Helical minibinder design against a DUF4160 protein from Azospirillum

Target sequence (a DUF4160 domain-containing protein, possibly only one domain of it): MPILARIGNARVYIYADDHNPPHFHVVGPDFNLLVRINDLVTLKGSAPPDTTRKVLDWAADNRPLLALRWIEINGEE

Starting binder, 84 residues: QSHSEEEERLLESLRRSWRELQERYHQLKARLRRYFDRTASRGLSAERRQKYRQQAKWLEGLFDETMEYKRRKFEALEEELRSQ

A model of the two together, with the target as the first chain:
């Protein structure tokens, strides 16, 4: 699975997942955070506060990229 | 205090971010077009065509919001700097 971004110790991924609204994962050594793409609301999990802030700042600039990748992976294609 | 130097670095950072977003905008639009072209050529049902249109609208809406968000940040910082 290609990494969409690296932010400190965190890596951003989108997995195939039919059960949640469009979302991405923020994965690090001892954390996993799920964030909804449309409005960047946390769905599940947590990450260190500084990491979360940096990831959400990056995501605010990159929602179109995240959404396109989600569609490419999880759409009817 | 050395606010002028700090403010100039902020402006340069915003200009770079804005240019990078514009470049990515072109790349994302090309990918979006290829995705929709492939999907449309597959003889989709009415239900799938509606899903495709919803996805396209969602993606373009997010793109417009992100471009507007970045533009507002740049304009706000420029205005703040000019008022000094």
């Amino acid at each position: 699975m290609p990494i969409l971004a690296r932010i400190g110790n965190a890596r951003v991924y989108i997995y195939a997942d039919d059960h949640n609204p469009p979302h991405f994962h923020v994965v690090g050594p001892d954390f996993n955070l799920l964030v909804r793409i449309n409005d960047l609301v946390t769905l599940k999990g947590s990450a260190p506060p500084d990491t979360t802030r940096k990831v959400l700042d990056w995501a605010a600039d990159n929602r179109p990229l995240l959404a396109l990748r989600w569609i490419e992976i999880n759409g009817e294609e | 205090q050395s606010h002028s130097e700090e403010e100039e670095r902020l402006l340069e950072s915003l200009r770079r971010s804005w240019r990078e977003l514009q470049e990515r905008y072109h790349q994302l639009k090309a990918r979006l077009r290829r995705y929709f072209d492939r999907t449309a050529s597959r003889g989709l049902s009415a239900e799938r065509r509606q899903k495709y249109r919803q996805q396209a609208k969602w993606l373009e809406g997010l793109f417009d919001e992100t471009m507007e968000y970045k533009r507002r940040k740049f304009e706000a910082l420029e205005e703040e700097l000019r008022s000094q």

The site centered on target residues Ala60 to Glu72, a helical stretch flanked by loop residues including Pro22, Ile37, Asn38, Gly75 and Glu76. Target Pro64, Leu65, Ala67, Leu68 and Ile71 formed a nonpolar patch, edged by the charges of Asp61, Arg63, Arg69 and Glu72. The binder met it with two helices.

All structures and effects described here were computed, and none was confirmed by experiment. Each step made two substitutions in the parent, the best design up to that point, and they were carried forward only where a new parent is noted.

1. With T39K and T66Q, predicted affinity fell sharply. Binder Thr66, on helix 2, had rested against target Asp61 and Pro64, while Thr39, on helix 1, had no stable contact. The variant could not be placed reliably on the target, so its contacts could not show which longer side chain was responsible.

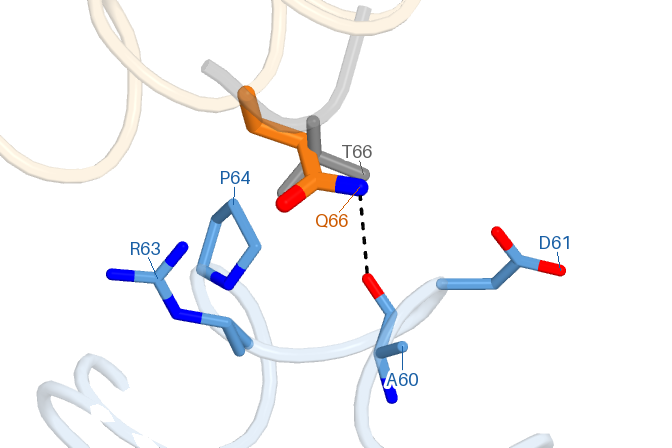
T66Q beside target Ala60, Asp61, Arg63 and Pro64, with the old side chain in gray, the new one in orange and target residues in blue. Each close-up shows one of several predicted models, with close polar atoms joined by dashes; the discussion ignores those that don't recur across predictions.

2. R24Y with E65Y was strongly disfavored by the calculation. Binder Arg24, on helix 1, had hydrogen-bonded to target Asn62, and Glu65, on helix 2, had formed a salt bridge with target Arg63. No dependable complex emerged. Tyrosine cannot supply that bridge's negative charge, which may have contributed.

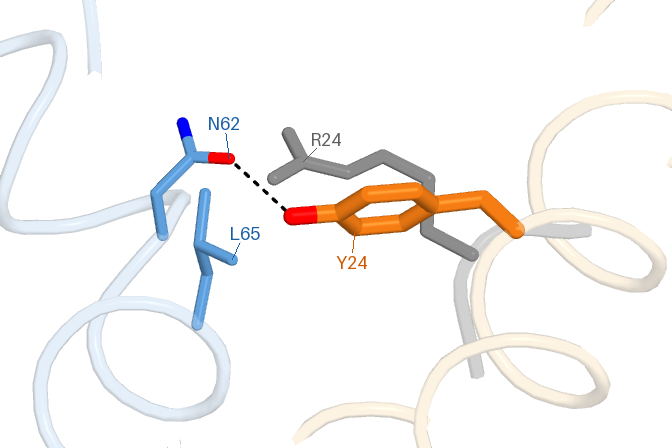
R24Y with target Asn62 and Leu65.

3. The W58T, L59Y variant underperformed badly in silico. On helix 2, binder Trp58 had spanned target Pro22, Ile37, Ala67 and Ile71 and hydrogen-bonded to Asn38, while binder Leu59 lay against target Pro64. Threonine is too small to cover the same surface, and tyrosine might have crowded the neighboring position. With no credible binding arrangement, the two effects could not be separated.

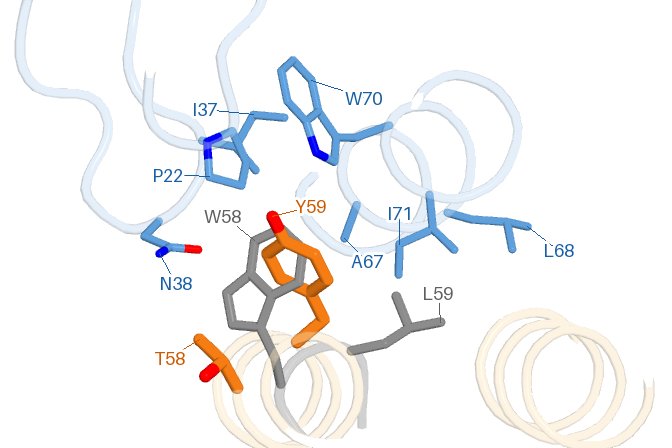
W58T and L59Y among target residues including Pro22, Ile37, Asn38, Ala67 and Ile71.

4. R24D and R48K left predicted affinity about level. Binder Asp24 lost the hydrogen bond that arginine had made to target Asn62. Binder Lys48, replacing an uninvolved arginine on helix 2, only grazed target Glu77. The bond to Asn62 therefore seemed dispensable.

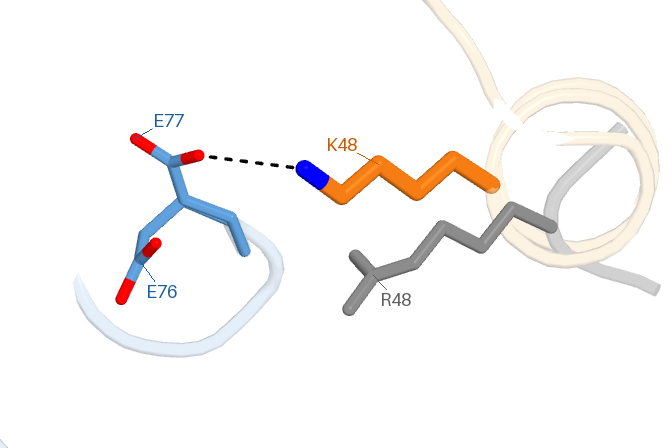
R48K near target Glu76 and Glu77.

5. After R24I and L62A, the modelled interaction became much weaker. Binder Leu62, on helix 2, had leaned on target Arg63, whose aliphatic stem offers nonpolar surface. Since step 4 had tolerated losing Arg24, trimming leucine to alanine was a plausible cause, but the complex was too uncertain to exclude an effect of isoleucine.

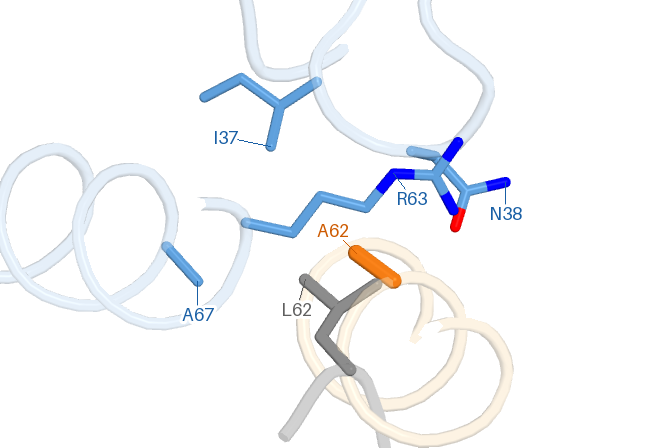
L62A with target Ile37, Asn38, Arg63 and Ala67.

6. R42K plus K70E was expected to give a far weaker binder. Binder Arg42, in the connecting loop, had only brushed target Glu77, whereas Lys70, on helix 2, had both packed against and salt-bridged target Asp61. No reliable pose remained. Repulsion between the new glutamate and that aspartate seemed a likelier explanation than the conservative loop substitution.

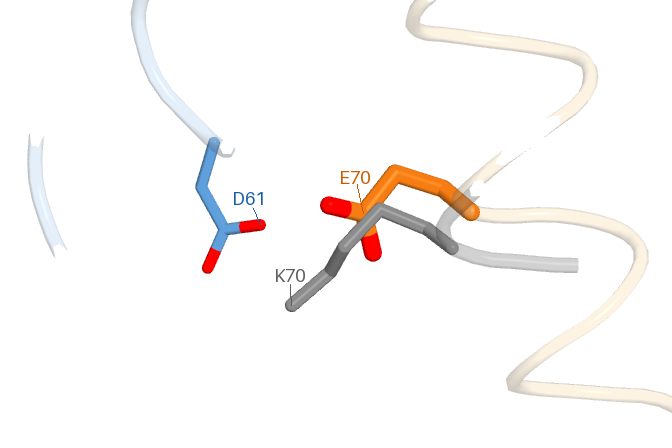
K70E next to target Asp61.

7. The calculation heavily disfavored R38I with L62F. Binder Arg38, on helix 1, had no lasting target contact, and Leu62 had been the residue against target Arg63. This variant also lacked a trustworthy pose. Together with step 5, it suggested a size preference at binder position 62, although neither replacement was tested alone.

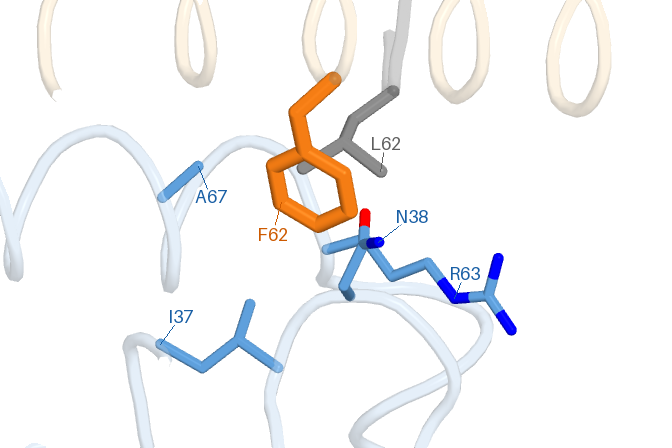
L62F with target Ile37, Asn38, Arg63 and Ala67.

8. R48G and K70R made little difference to predicted affinity. Binder position 48 stayed out of the interface, and Arg70 kept both the packing and the salt bridge with target Asp61. Either positive side chain appeared to suit this acidic edge.

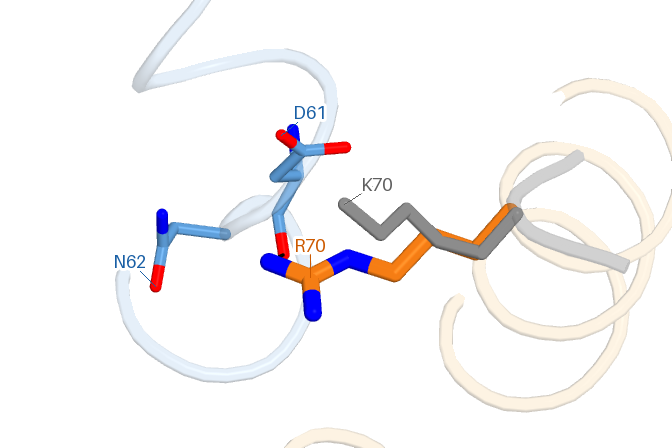
K70R beside target Asp61 and Asn62.

9. With R31I and Q55D, the modelled interaction was essentially unchanged. Binder Arg31, on helix 1, had touched target Leu68 and salt-bridged Glu72, but also sat near the like charge of Arg69. Isoleucine did none of this. On helix 2, binder Asp55 met target Ile71 as glutamine had. Elsewhere, binder Lys73 gained a salt bridge to target Asp61, and binder Leu28 left target Leu65. Gains and losses may have cancelled.

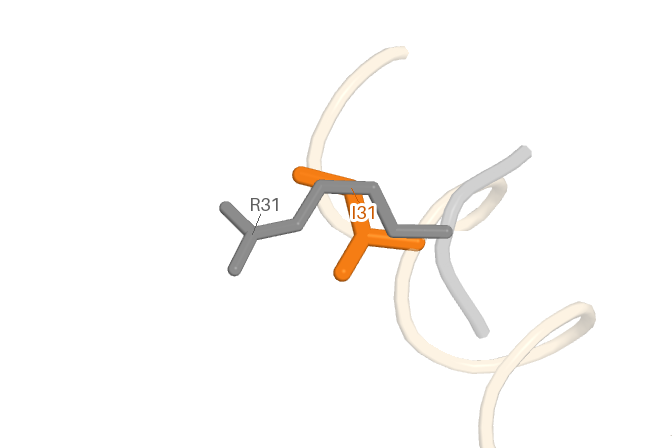
R31I, with the old binder laid onto the new pose and no target residue close enough to draw.

10. Predicted affinity dropped steeply with R24Y and L59R. The substitutions removed binder Arg24's bond to target Asn62 and replaced Leu59, which had lain on target Pro64, leaving no convincing complex. Arginine's charge would plausibly suit that nonpolar patch poorly, but Tyr24 had also been present in step 2 and could have shared the blame.

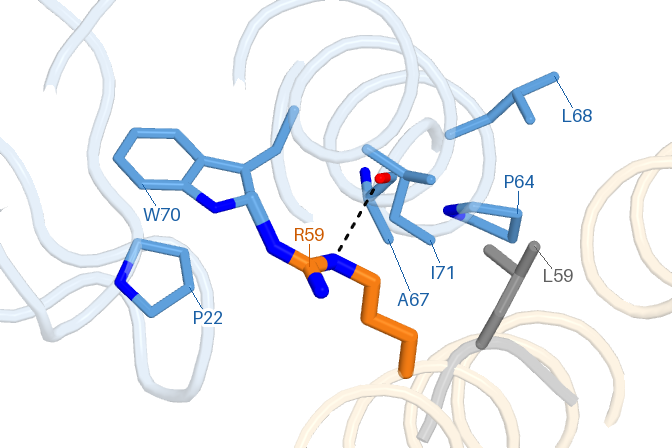
L59R facing target residues including Pro64, Ala67, Leu68 and Ile71.

11. Q55E combined with Y69F underperformed the parent by a wide margin in silico. Binder Gln55 had contacted target Ile71, and Tyr69, on helix 2, had covered target Ala60. The variant's placement was unreliable, and the old contacts did not explain why: an acid at position 55 had been tolerated in step 9, and phenylalanine kept the aromatic ring.

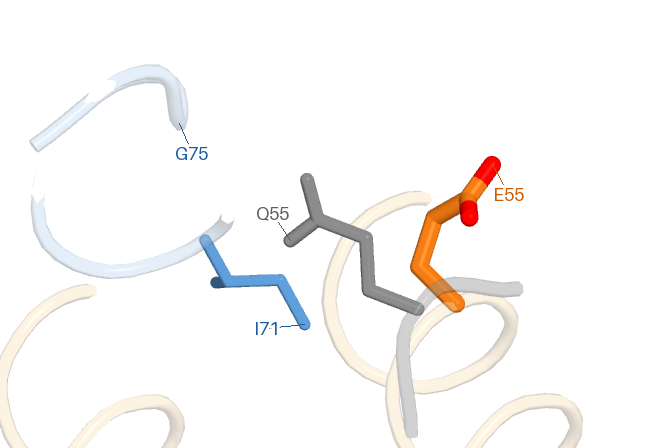
Q55E near target Ile71 and Gly75, with the variant laid onto the earlier design's pose.

12. K51R and E68V were favored by the calculation, and the variant became the parent. Neither helix 2 position had held a stable target contact. Binder Arg51 now hydrogen-bonded to the backbone of target Glu76, probably helped by arginine's longer reach and multiple donors. Binder Val68 remained outside the interface, though an indirect contribution could not be excluded.

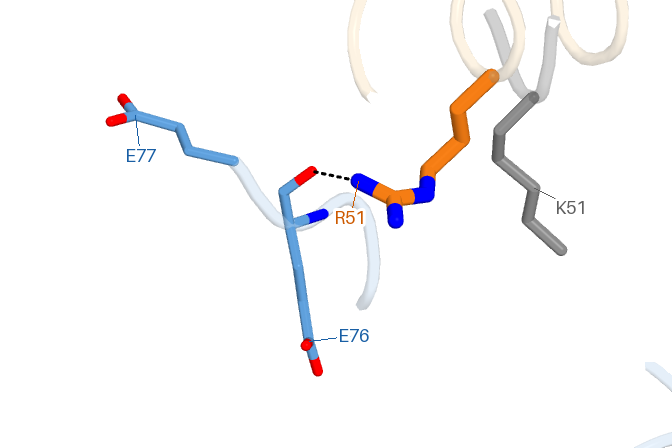
K51R with target Glu76 and Glu77.

13. The modelled interaction got weaker with L28F and Y35F, both on helix 1. Binder Phe28 met target Pro64, Leu65 and Leu68 as leucine had, but Phe35 only skimmed Ile71 and Glu72, whereas tyrosine had packed against Ile71. Binder Leu32 lost target Leu68 and Ile71, while binder Leu59 gained target Ala67. The added bulk or the missing hydroxyl may have loosened this helix's fit.

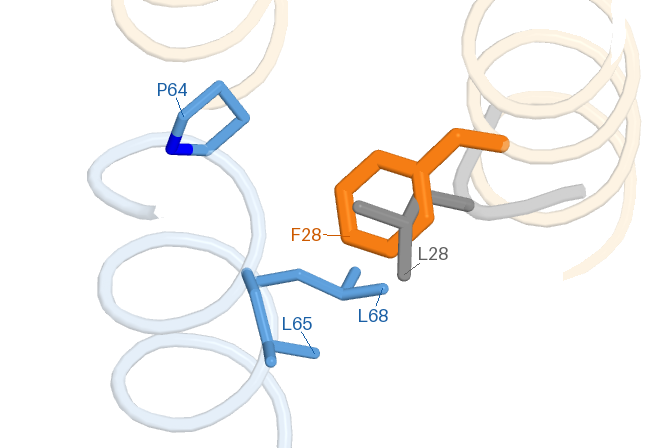
L28F against target Pro64, Leu65 and Leu68.

14. L21Y with T66Q outperformed the parent in silico and replaced it. Binder Tyr21, on helix 1, just grazed target Asp61, like the leucine before it. Whereas binder Thr66 had rested on Asp61, Gln66 packed against target Pro64 and hydrogen-bonded to the Ala60 backbone, a job suited to a long amide. Binder Gln55 gained a bond to the target Gly75 backbone, and binder Leu59 shifted from target Pro64 to Ala67 and Ile71. Binder Leu28 lost target Leu68, and binder Leu32 lost target Ile71. T66Q had also appeared in step 1, so its value apparently depended on the accompanying sequence.

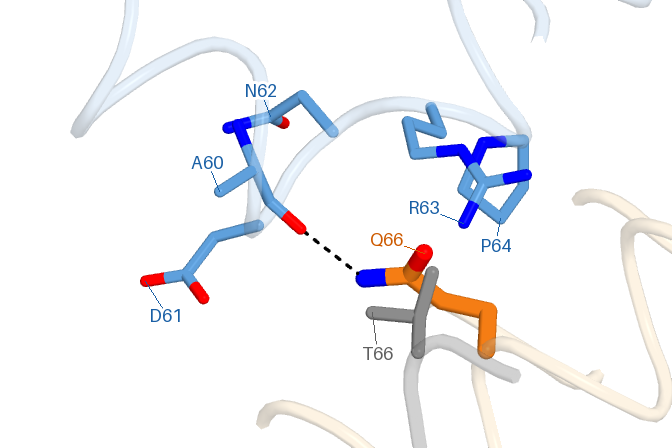
T66Q beside target residues Ala60 through Pro64.

15. The E65V, Q66N variant was expected to be a much weaker binder, and it had no dependable pose. Binder Val65 could not keep the salt bridge to target Arg63, and Asn66, one carbon shorter than glutamine, may have fallen short of the target Ala60 backbone. As in step 2, removing Glu65 accompanied a large loss, again without being isolated.

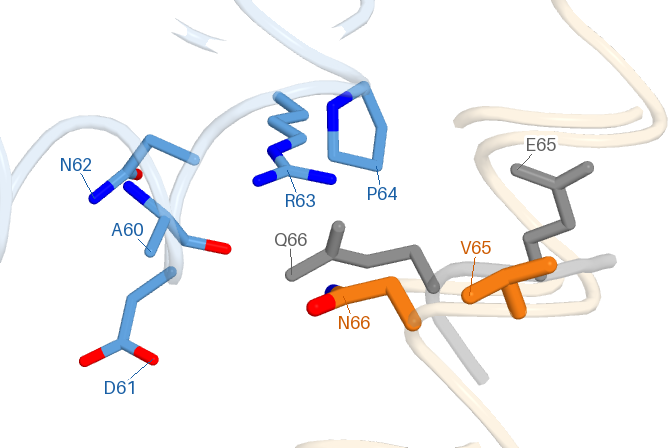
E65V and Q66N with target residues Ala60 through Pro64.

16. Predicted affinity rose with L32S and A76R, giving a new parent. Binder Ser32, on helix 1, still touched target Leu68, while position 76, on helix 2, had no stable contact before or after. Binder Phe36, Trp58 and Leu59 gained packing against target Ile71, Asn38 and Pro64, respectively, and binder Leu62 lost target Arg63, Pro64 and Ala67. The smaller serine may have let the helices settle differently, though neither substitution could be credited alone.

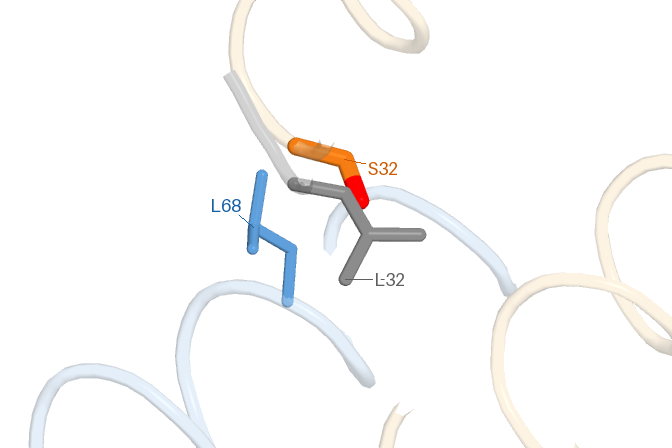
L32S next to target Leu68.

17. K70M and L81I neither raised nor lowered predicted affinity appreciably. Binder Met70 kept the packing against target Asp61 without the salt bridge, and position 81, late in helix 2, stayed clear of the target. Binder Arg38 and Arg48 picked up target Gly75 and Glu77, respectively, while binder Tyr35, Phe36 and Leu59 each lost a contact. Alongside steps 6 and 8, this suggested that avoiding a negative charge at position 70 mattered more than keeping a positive one.

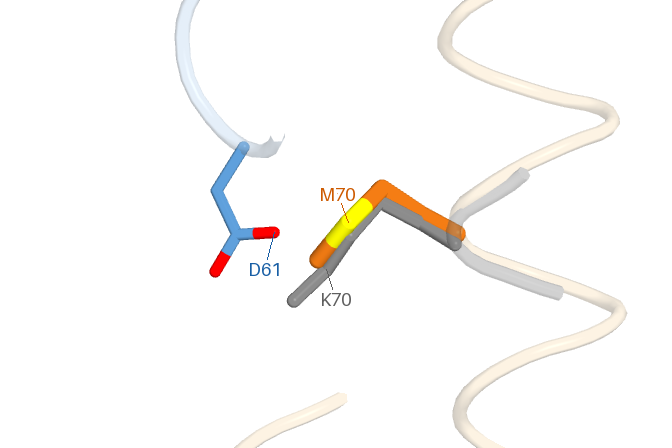
K70M beside target Asp61.

18. With Q27A and A40L, the design performed much like the parent in silico. Neither helix 1 position engaged the target before or after, which probably explained the tolerance. Binder Arg38 gained a bond to the target Gly75 backbone and binder Leu62 regained target Arg63, while binder Tyr35 and Phe36 lost interactions with target Ile71 and binder Leu59 left target Pro64.

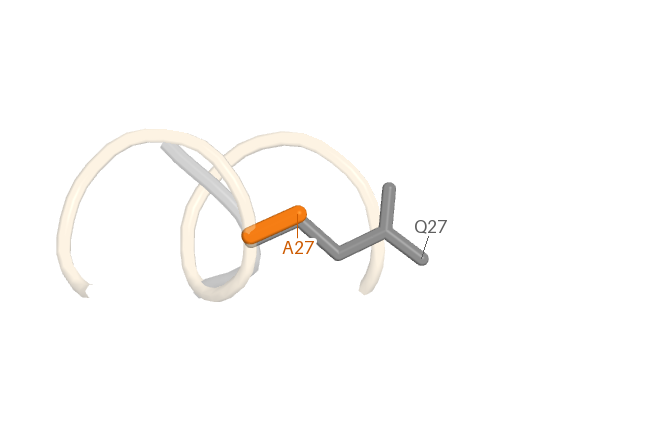
Q27A, with no target residue near enough to draw.

19. L28V with L59D made the modelled interaction far weaker. Binder Leu28 had covered target Pro64 and Leu65, and Leu59 had sat among target Pro64, Leu68 and Ile71. No credible complex remained. Burying an aspartate there would probably be costly, and the shorter valine may have compounded the loss.

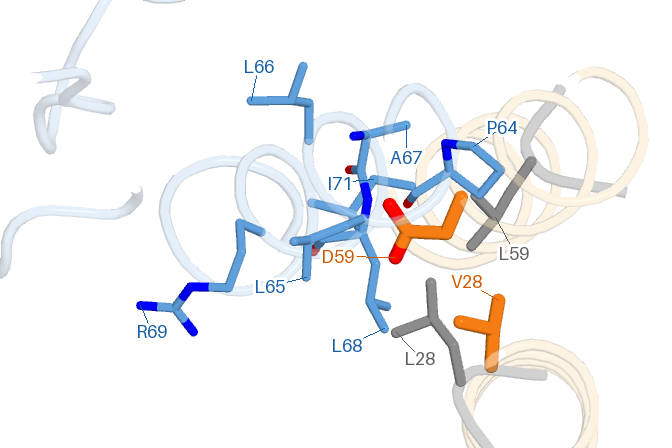
L28V and L59D near target Pro64, Leu65, Leu68 and Ile71, with the variant laid onto the earlier design's pose.

The best design overall came from step 16 and carried L21Y, L32S, K51R, T66Q, E68V and A76R. It had a confidently modelled interface and was expected to be a far stronger binder than the starting design.

Final sequence: QSHSEEEERLLESLRRSWREYQERYHQLKARSRRYFDRTASRGLSAERRQRYRQQAKWLEGLFDEQMVYKRRKFERLEEELRSQ

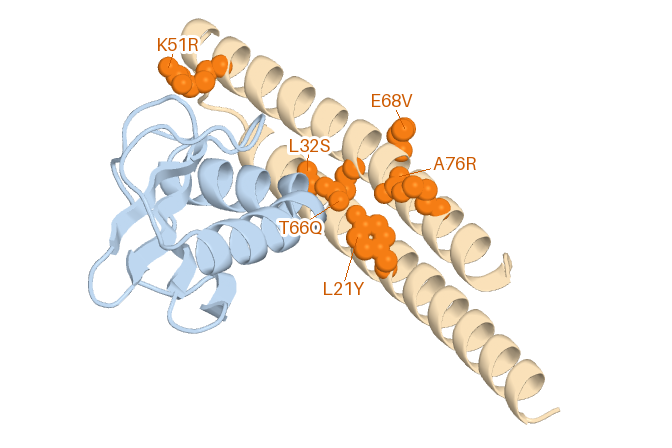
The final complex, with the target in pale blue, the binder in pale orange and side chains that differ from the start as orange spheres.

The predictions favored nonpolar coverage of the target's central patch. Binder Trp58 spanned target Pro22, Ile37, Ala67 and Ile71 and hydrogen-bonded to Asn38. Binder Leu28, Leu59 and Phe63 gathered around target Pro64, Phe36 met target Ile71, and a small serine at binder position 32 sufficed beside target Leu68.

Around that patch, the calculation favored polar side chains able to reach the target backbone: binder Gln66 bonded to target Ala60, Asp61 and Arg63, binder Tyr35 to target Ile71, and binder Gln55 to target Gly75. Binder Arg51's bond to target Glu76 was not among the final contacts. Charges were complementary, with binder Glu65 facing target Arg63 and binder Lys70 and Lys73 facing target Asp61, although methionine also served at position 70. Binder Arg31's bridge to target Glu72 appeared optional.

The predictions argued against shrinking binder Trp58, placing charge or an aromatic ring at position 59, resizing Leu28 or Leu62, removing Glu65, shortening Gln66, or putting an acid at position 70. Because every substitution came with a partner, each of these cautions remained an inference.